Design review of an antibody Fv against a Dietzia timorensis PAS domain-containing protein

The starting design was an antibody Fv that sat against a helix and the neighboring loops of a PAS domain-containing protein from Dietzia timorensis. All structures and changes in binding described here came from computation, not experiment.

Target sequence: MPMVVFNHQGVIIDVNDAFADVLGRLRGDLLGIPGRDLGFVNVESKLDDALLWLFAGVTESLSVCCQLTSGEGLPVWTEMHMSVSIGRDHSEVLAIVQDRTDEMWDSGSSRDFGS

Starting design: VH: QVQLVQSGSEVKKPGASVKVSCKASGYTFTSHMLSWVRQAPGQGLEWMGWIYPSLGRAKYGNNLQGRVTVTTDTSTATAYMEVRSLTSDDTAVYYCARVAGRRGEGGMDVWGQGTLVTVSS VL: DVVMTQSPLSLPVTLGQPASISCRSSQSLLQSNGNTYLNWFQQRPGQSPRRLIYKVSNRASGVPDRFSGSGSGTTFTLKISRVEAEDVGIYYCMQESPEGNTFGQGTKVEIK

Predicted starting complex, target first:
Amino acid sequence: MPMVVFNHQGVIIDVNDAFADVLGRLRGDLLGIPGRDLGFVNVESKLDDALLWLFAGVTESLSVCCQLTSGEGLPVWTEMHMSVSIGRDHSEVLAIVQDRTDEMWDSGSSRDFGS
Amino acid sequence: QVQLVQSGSEVKKPGASVKVSCKASGYTFTSHMLSWVRQAPGQGLEWMGWIYPSLGRAKYGNNLQGRVTVTTDTSTATAYMEVRSLTSDDTAVYYCARVAGRRGEGGMDVWGQGTLVTVSS
Amino acid sequence: DVVMTQSPLSLPVTLGQPASISCRSSQSLLQSNGNTYLNWFQQRPGQSPRRLIYKVSNRASGVPDRFSGSGSGTTFTLKISRVEAEDVGIYYCMQESPEGNTFGQGTKVEIK
């Protein structure tokens, strides 16, 4: 199950191998970058907007559809299920990521997740 | 007591800029988003954008996006909203309002008193 | 962009009688978390707006119980069970989403 954890500043502080495999990127290259840097070129920051709501406490959970960028620069269509996790002194966001790329190919027509 | 106190009214010429301040007190400034809303004379409310001071991250309404900048100064618990390239259509009362995020409510639970900006030649 | 449409835009009422204001959205306001962030505000003449209702049906602190909100999906209603003179003003619905907020046009409530 692909998973990623964001800190209060929206920076990736943990990923598992399943998530790294979804993107075709090394775990070590993902740690320490802002979550907004995962986004596909010219796709607006739906992830940032959701993280903002979660960290500001408007809600404790939210799901968004995001187009992410693979290690080869290609779009990966994902659905992120995010929830606030309470650490000792800081909130964190755990995202469970569904790769929806096969569903986009199998639908018989393309859809833009970035809109 | 939670309070948002805004700067005083302003008169500007077309093409100028205006910067309205909103000073927060009675709560932890960085714990809530702040929205900006305007109201032209005799018209309805229009959302301009919000900022989350903890991250310095702002989001803007679509019809004002090129001309509006929202910022904060966390050391003074003050938010700022600037509108550039003013026209007479920008004549309005400008409000700041706190988003009630920390109780899971959403919505704008505390409003500033409003700042009238008049754009005329 | 989510468009919010209120009706009526002008609502003359008789003191002591009920009033009802409708708000429709161009798309469902149900978020993936099961919440709907639909708010109602009151703006009395010459005053800043004040929050009446949040998340469809929850009254804000200090709001009299004659105000109630209801609805789901794309259709929402604010009701005043018995209008009082102090209820004169303009009422706005507003949707909230991670992408931003949208107000309805407002409904002016007046005493006949």

HC and LC mark the binder's heavy and light chains, each numbered sequentially rather than by an antibody scheme. Residues without either prefix belong to the target.

HC M33, HC W50 and HC Y52 covered the helix residues L52, W53, F55 and A56, while LC Y37, LC E96 and LC P98 also gathered around W53. HC R57 and HC K59 formed salt bridges with D48 and D49, and HC L55 reached the loop at H8 and Q9. CDR-H3 hydrogen-bonded to the backbone of F55 and V58, and CDR-L1 to T59 and the strand at S61 and S63. Each design below was compared with the baseline, meaning the best design up to that point.

1. HC L55->N changed a CDR-H2 leucine that had rested against H8 and Q9. The prediction was that, with this replacement, the binder would bind the target better. The asparagine stayed against H8 and added a hydrogen bond to its backbone, giving up the contact with Q9. A short amide probably suited this polar loop better than a hydrocarbon side chain did. The replacement was carried into the baseline.

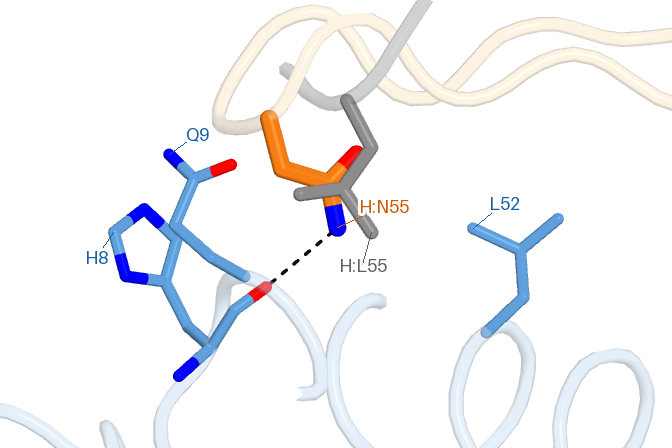
HC L55->N beside H8, Q9 and L52, with the old side chain in gray, the new one in orange and target residues in blue. Each close-up shows one of several predicted models, with close polar atoms joined by dashes; the description keeps to bonds found in a majority of the models.

2. HC N55->Q added a methylene to the side chain that lay against H8 and bonded to its backbone. In this variant, predicted recognition of the target was poorer than in the baseline. Glutamine kept the hydrogen bond but leaned on Q9 instead of H8. LC E99 also ceased to lie near the like-charged D49, which would hardly explain a loss. The longer, more flexible side chain may have paid more to make the same bond while fitting H8 less closely. HC N55 stayed.

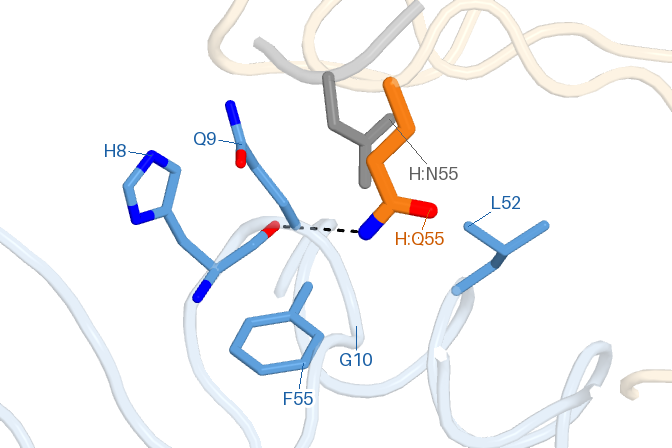
HC N55->Q with target residues H8, Q9, G10, L52 and F55.

3. HC S31->T put a methyl group on a CDR-H1 serine that only grazed A56. Honestly, the mutant looked like a wash in the predictions. Threonine was just as marginal a neighbor of A56, and HC N55 lost its close fit against H8. The position seemed too peripheral for an extra methyl to matter, and the serine was kept.

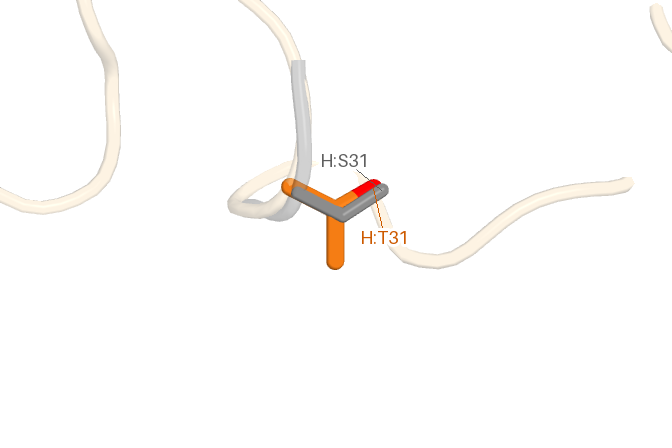
HC S31->T, with no target residue near enough to be drawn.

4. HC R57->E reversed the charge of a CDR-H2 arginine. In the baseline it lay near the like-charged R36, and in the starting design it had also paired with D48. The computed effect on binding was strongly unfavorable. The variant could not be placed on the target with any confidence, so it offered no contacts to read. Although glutamate might have complemented R36, it would also have brought negative charge toward D48 and D49, and that repulsion was a plausible cause. The replacement was dropped.

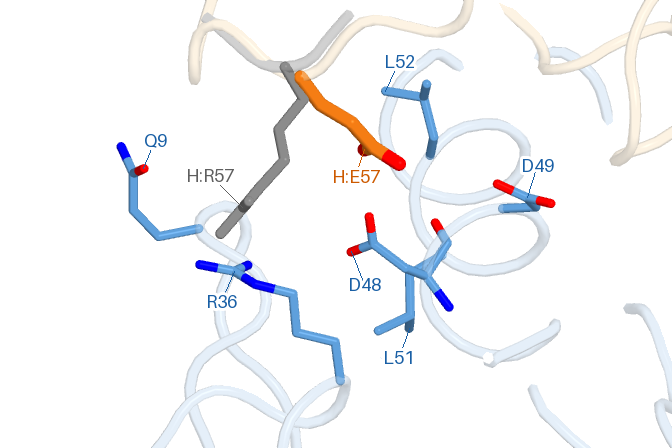
HC R57->E, laid onto the baseline's pose, among R36, D48, D49 and L52.

5. HC Y52->L replaced the CDR-H2 tyrosine that covered L52, F55 and A56 and hydrogen-bonded to the backbone of F55. Modeling suggested that the binder gained affinity for the target. Leucine could not make the hydrogen bond but touched the same hydrophobic patch. Across the interface, LC Q31 came to rest against W53, and LC Y37 against V58. The smaller side chain may have let the whole Fv settle more snugly, outweighing the lost bond. HC L52 joined HC N55 in the baseline.

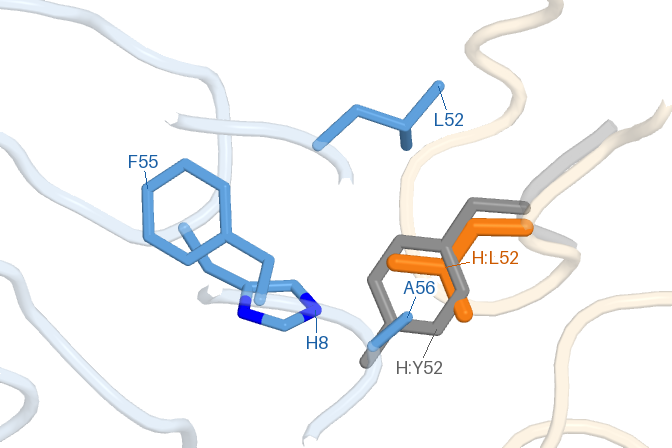
HC Y52->L with target residues H8, L52, F55 and A56.

6. LC S97->R placed a long, positive side chain at a CDR-L3 position that had only brushed W53. With it in place, predicted binding was about the same as for the baseline. Arginine engaged W53 no more than serine had. HC S54 gained contact with H8 and LC E99 was no longer near D49, but LC N33 lost its bond to the S61 backbone and LC E96 its contact with W53. The arginine apparently found no partner, and the other shifts had little net effect. The baseline was unchanged.

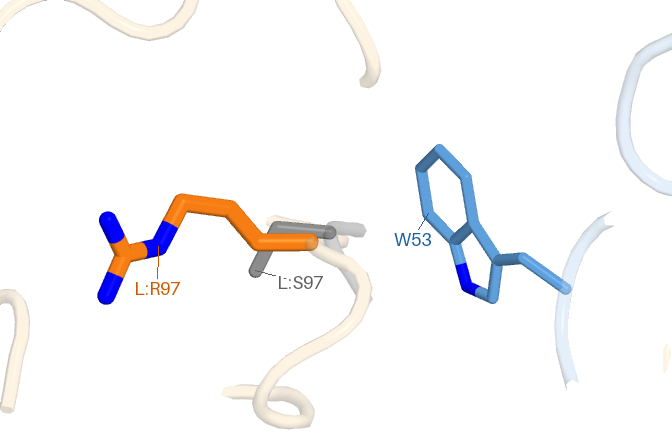
LC S97->R next to W53.

7. HC R57->Q removed the charge from the arginine, which in this baseline formed a salt bridge with D48 while lying near R36. The binder was predicted to bind equally well if this replacement was made. Glutamine lost both charge interactions and made only glancing contact with the target's L52. The attraction to D48 and the repulsion from R36 may have roughly canceled. Read alongside design 4, this suggested that avoiding an acid here mattered more than supplying a base. HC R57 remained.

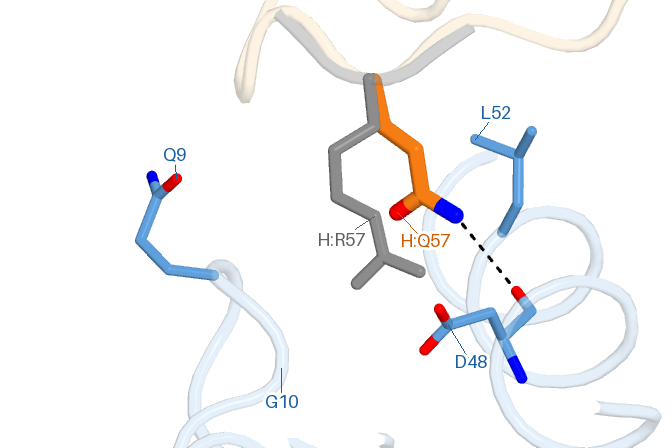
HC R57->Q with target residues Q9, G10, D48 and L52.

8. HC G106->W put the largest side chain on a CDR-H3 glycine at the fringe of V58. In this variant, modeled recognition of the target was poorer than in the baseline. Tryptophan lay against V58 and hydrogen-bonded to its backbone. However, HC M33 lost contact with L52, LC E96 with W53, and LC N33 its bond to the S61 backbone. The added bulk probably eased both chains away from established contacts, costing more than it gained locally. The glycine was retained.

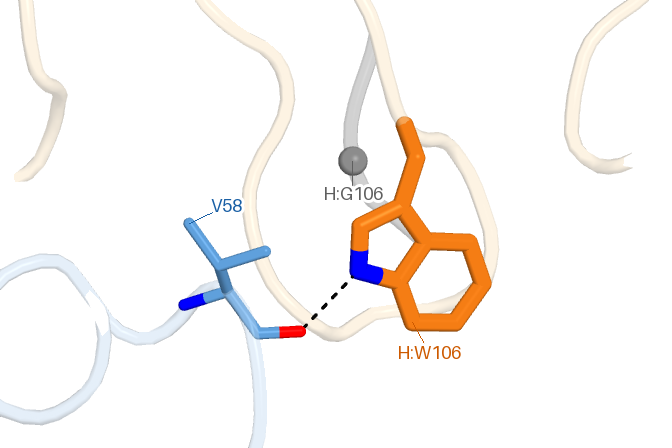
HC G106->W next to V58.

9. LC Y37->F removed the hydroxyl from a CDR-L1 tyrosine whose ring lay against W53 and V58. The mutant looked like a wash for predicted binding. Phenylalanine preserved those contacts, and HC S54 came up against H8. The tyrosine's hydrogen bond to T59 in the starting design was already absent from this baseline, so the ring appeared to be doing the useful work. With nothing gained, LC Y37 stayed.

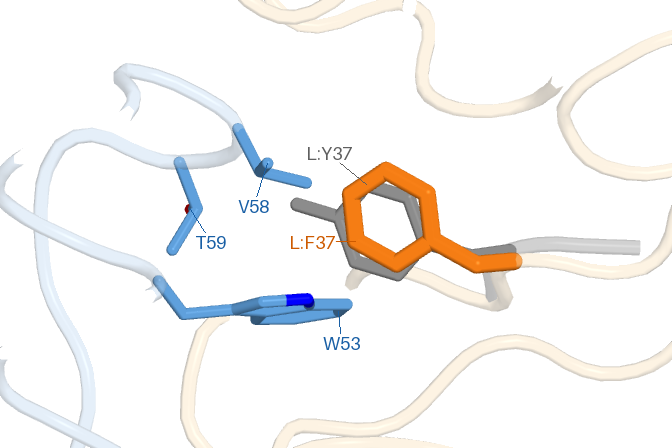
LC Y37->F with W53, V58 and T59.

10. HC L52->I swapped the leucine covering the target's L52, F55 and A56 for its isomer. For predicted binding, this was strongly unfavorable. No reliable bound arrangement emerged, so contacts could not explain the loss. Isoleucine has the same size and similar hydrophobicity, but it branches at the beta carbon, whereas leucine and tyrosine branch farther out. Bulk so near the backbone may have disturbed CDR-H2 or met the helix badly. The baseline kept leucine.

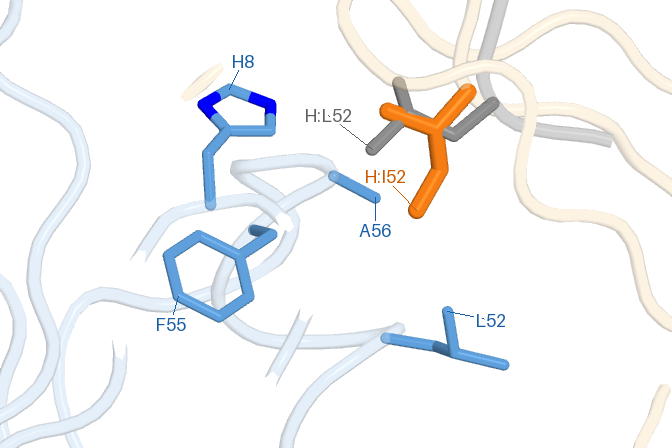
HC L52->I, with target residues H8, L52, F55 and A56 shown.

11. LC N33->D turned an amide into an acid in CDR-L1, where asparagine had hydrogen-bonded to T59 and to the backbone of S61. Modeling suggested that, upon this replacement, the binder gained affinity. Aspartate kept the bond to T59 and lost the one to S61. Elsewhere, HC R102 bonded to the F55 backbone, and the backbone of LC S97 bonded to W53. A carboxylate may have been a stronger acceptor for the T59 hydroxyl, though a small improvement in overall seating could also have accounted for the gain. LC D33 was carried forward.

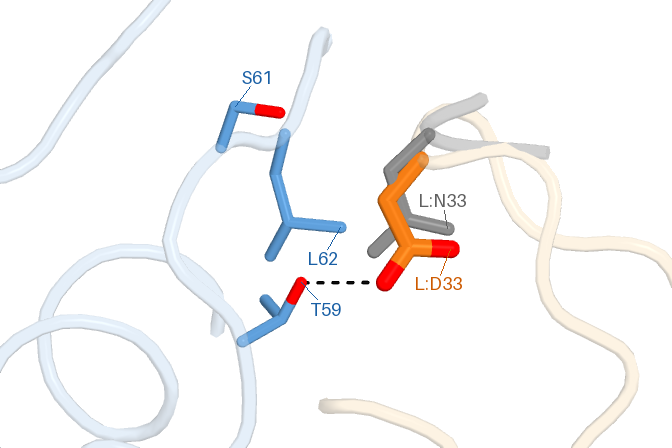
LC N33->D with T59, S61 and L62.

12. HC L52->A trimmed the leucine lying over the target's L52, F55 and A56 to a methyl group. With alanine in place, computed binding was weaker than for the baseline. It scarcely reached the target's L52 and left the rest of the patch. HC S54 lost a hydrogen bond to H8, HC N55 its close fit against H8, and LC Y37 its contact with V58. The site evidently needed filling, and leucine seemed to balance size and shape better than tyrosine, isoleucine or alanine. It was retained.

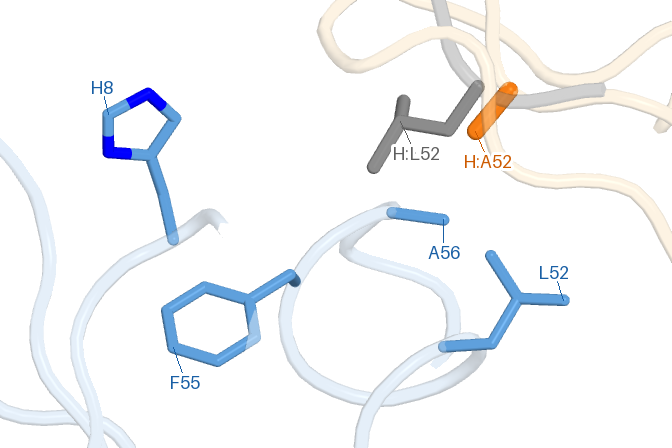
HC L52->A facing target residues H8, L52, F55 and A56.

13. LC S97->G removed the side chain from the CDR-L3 serine, whose backbone now hydrogen-bonded to W53. The binder was expected to bind equally well with this replacement. Glycine lost the bond and only skimmed W53. Since arginine had also made little difference here, neither the side chain nor that bond seemed to contribute much. The serine stayed in the baseline.

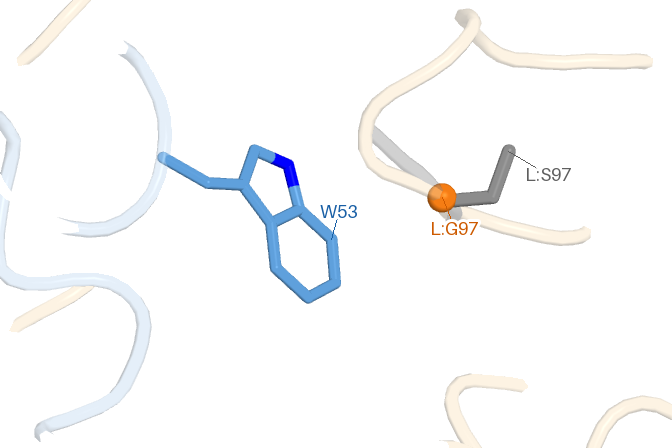
LC S97->G beside W53.

14. LC E96->L exchanged a CDR-L3 glutamate resting against W53 for a hydrophobic residue. In this variant, predicted recognition of the target equaled that of the baseline. Leucine kept the contact with W53, while HC R102 lost its bond to the F55 backbone. The indole probably needed only a nearby carbon surface, which either side chain could provide. The replacement was not adopted.

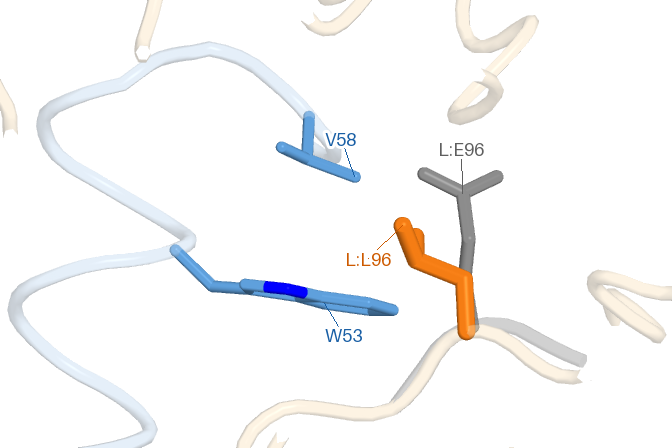
LC E96->L with W53 and V58.

15. LC S32->N enlarged a CDR-L1 serine that sat against S63 and hydrogen-bonded to its backbone. Honestly, this mutant looked like a wash in the modeling. Asparagine reproduced both interactions, although the backbone bond from LC S97 to W53 disappeared. Either small polar residue appeared able to satisfy this strand, and LC S32 was kept.

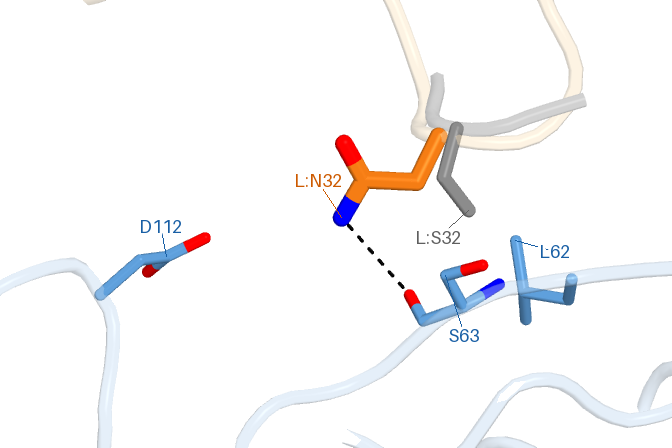
LC S32->N with L62, S63 and D112.

16. LC P98->K replaced the CDR-L3 proline that nestled against D49 and W53. The predicted effect on binding was strongly unfavorable. The modeling gave no trustworthy placement on the target, leaving the cause uncertain. Lysine might have paired with D49, but it removed a compact ring that probably both shaped the loop and fitted against W53. The proline stayed.

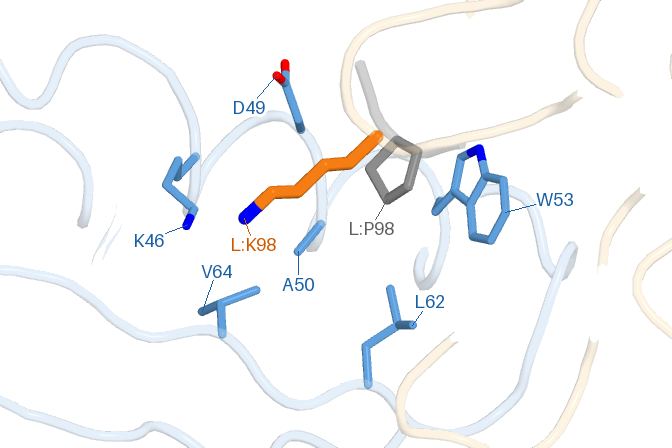
LC P98->K, laid onto the baseline's pose, among K46, D49, A50, W53, L62 and V64.

The best design overall was design 11, which carried HC Y52->L, HC L55->N and LC N33->D. It was predicted to bind far better than the starting design, and its interface was modeled with confidence.

Final design: VH: QVQLVQSGSEVKKPGASVKVSCKASGYTFTSHMLSWVRQAPGQGLEWMGWILPSNGRAKYGNNLQGRVTVTTDTSTATAYMEVRSLTSDDTAVYYCARVAGRRGEGGMDVWGQGTLVTVSS VL: DVVMTQSPLSLPVTLGQPASISCRSSQSLLQSDGNTYLNWFQQRPGQSPRRLIYKVSNRASGVPDRFSGSGSGTTFTLKISRVEAEDVGIYYCMQESPEGNTFGQGTKVEIK

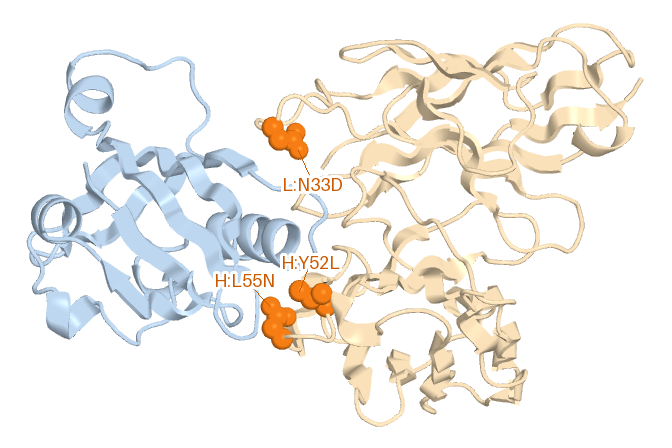
The final complex, with the target in pale blue, the binder in pale orange and the side chains that differ from the start as orange spheres.

The predictions favored a binder that closely fitted the helix face formed by L52, W53, F55 and A56. Leucine served best at HC position 52, with HC M33 covering part of the same patch. W53 was enclosed by HC W50, LC Q31, LC Y37, LC E96 and LC P98. Within that group, either aromatic ring tested served at LC 37 and either glutamate or leucine at LC 96, while LC 98 was best left as proline.

Around this core, the predictions favored short polar side chains: asparagine at HC 55 for the H8 backbone, aspartate at LC 33 for T59, and serine or asparagine at LC 32 for S63. Near the acidic D48 and D49, HC 57 could be positive or neutral, and HC K59 supplied a salt bridge whose importance went untested. HC 31 and LC 97 offered no gain from the replacements tried. The changes predicted to be most harmful were an acid at HC 57, beta-branched isoleucine at HC 52 and lysine at LC 98. Also disfavored were underfilling HC 52, lengthening the amide at HC 55 and adding a bulky ring at HC 106, even though that ring made new contacts of its own.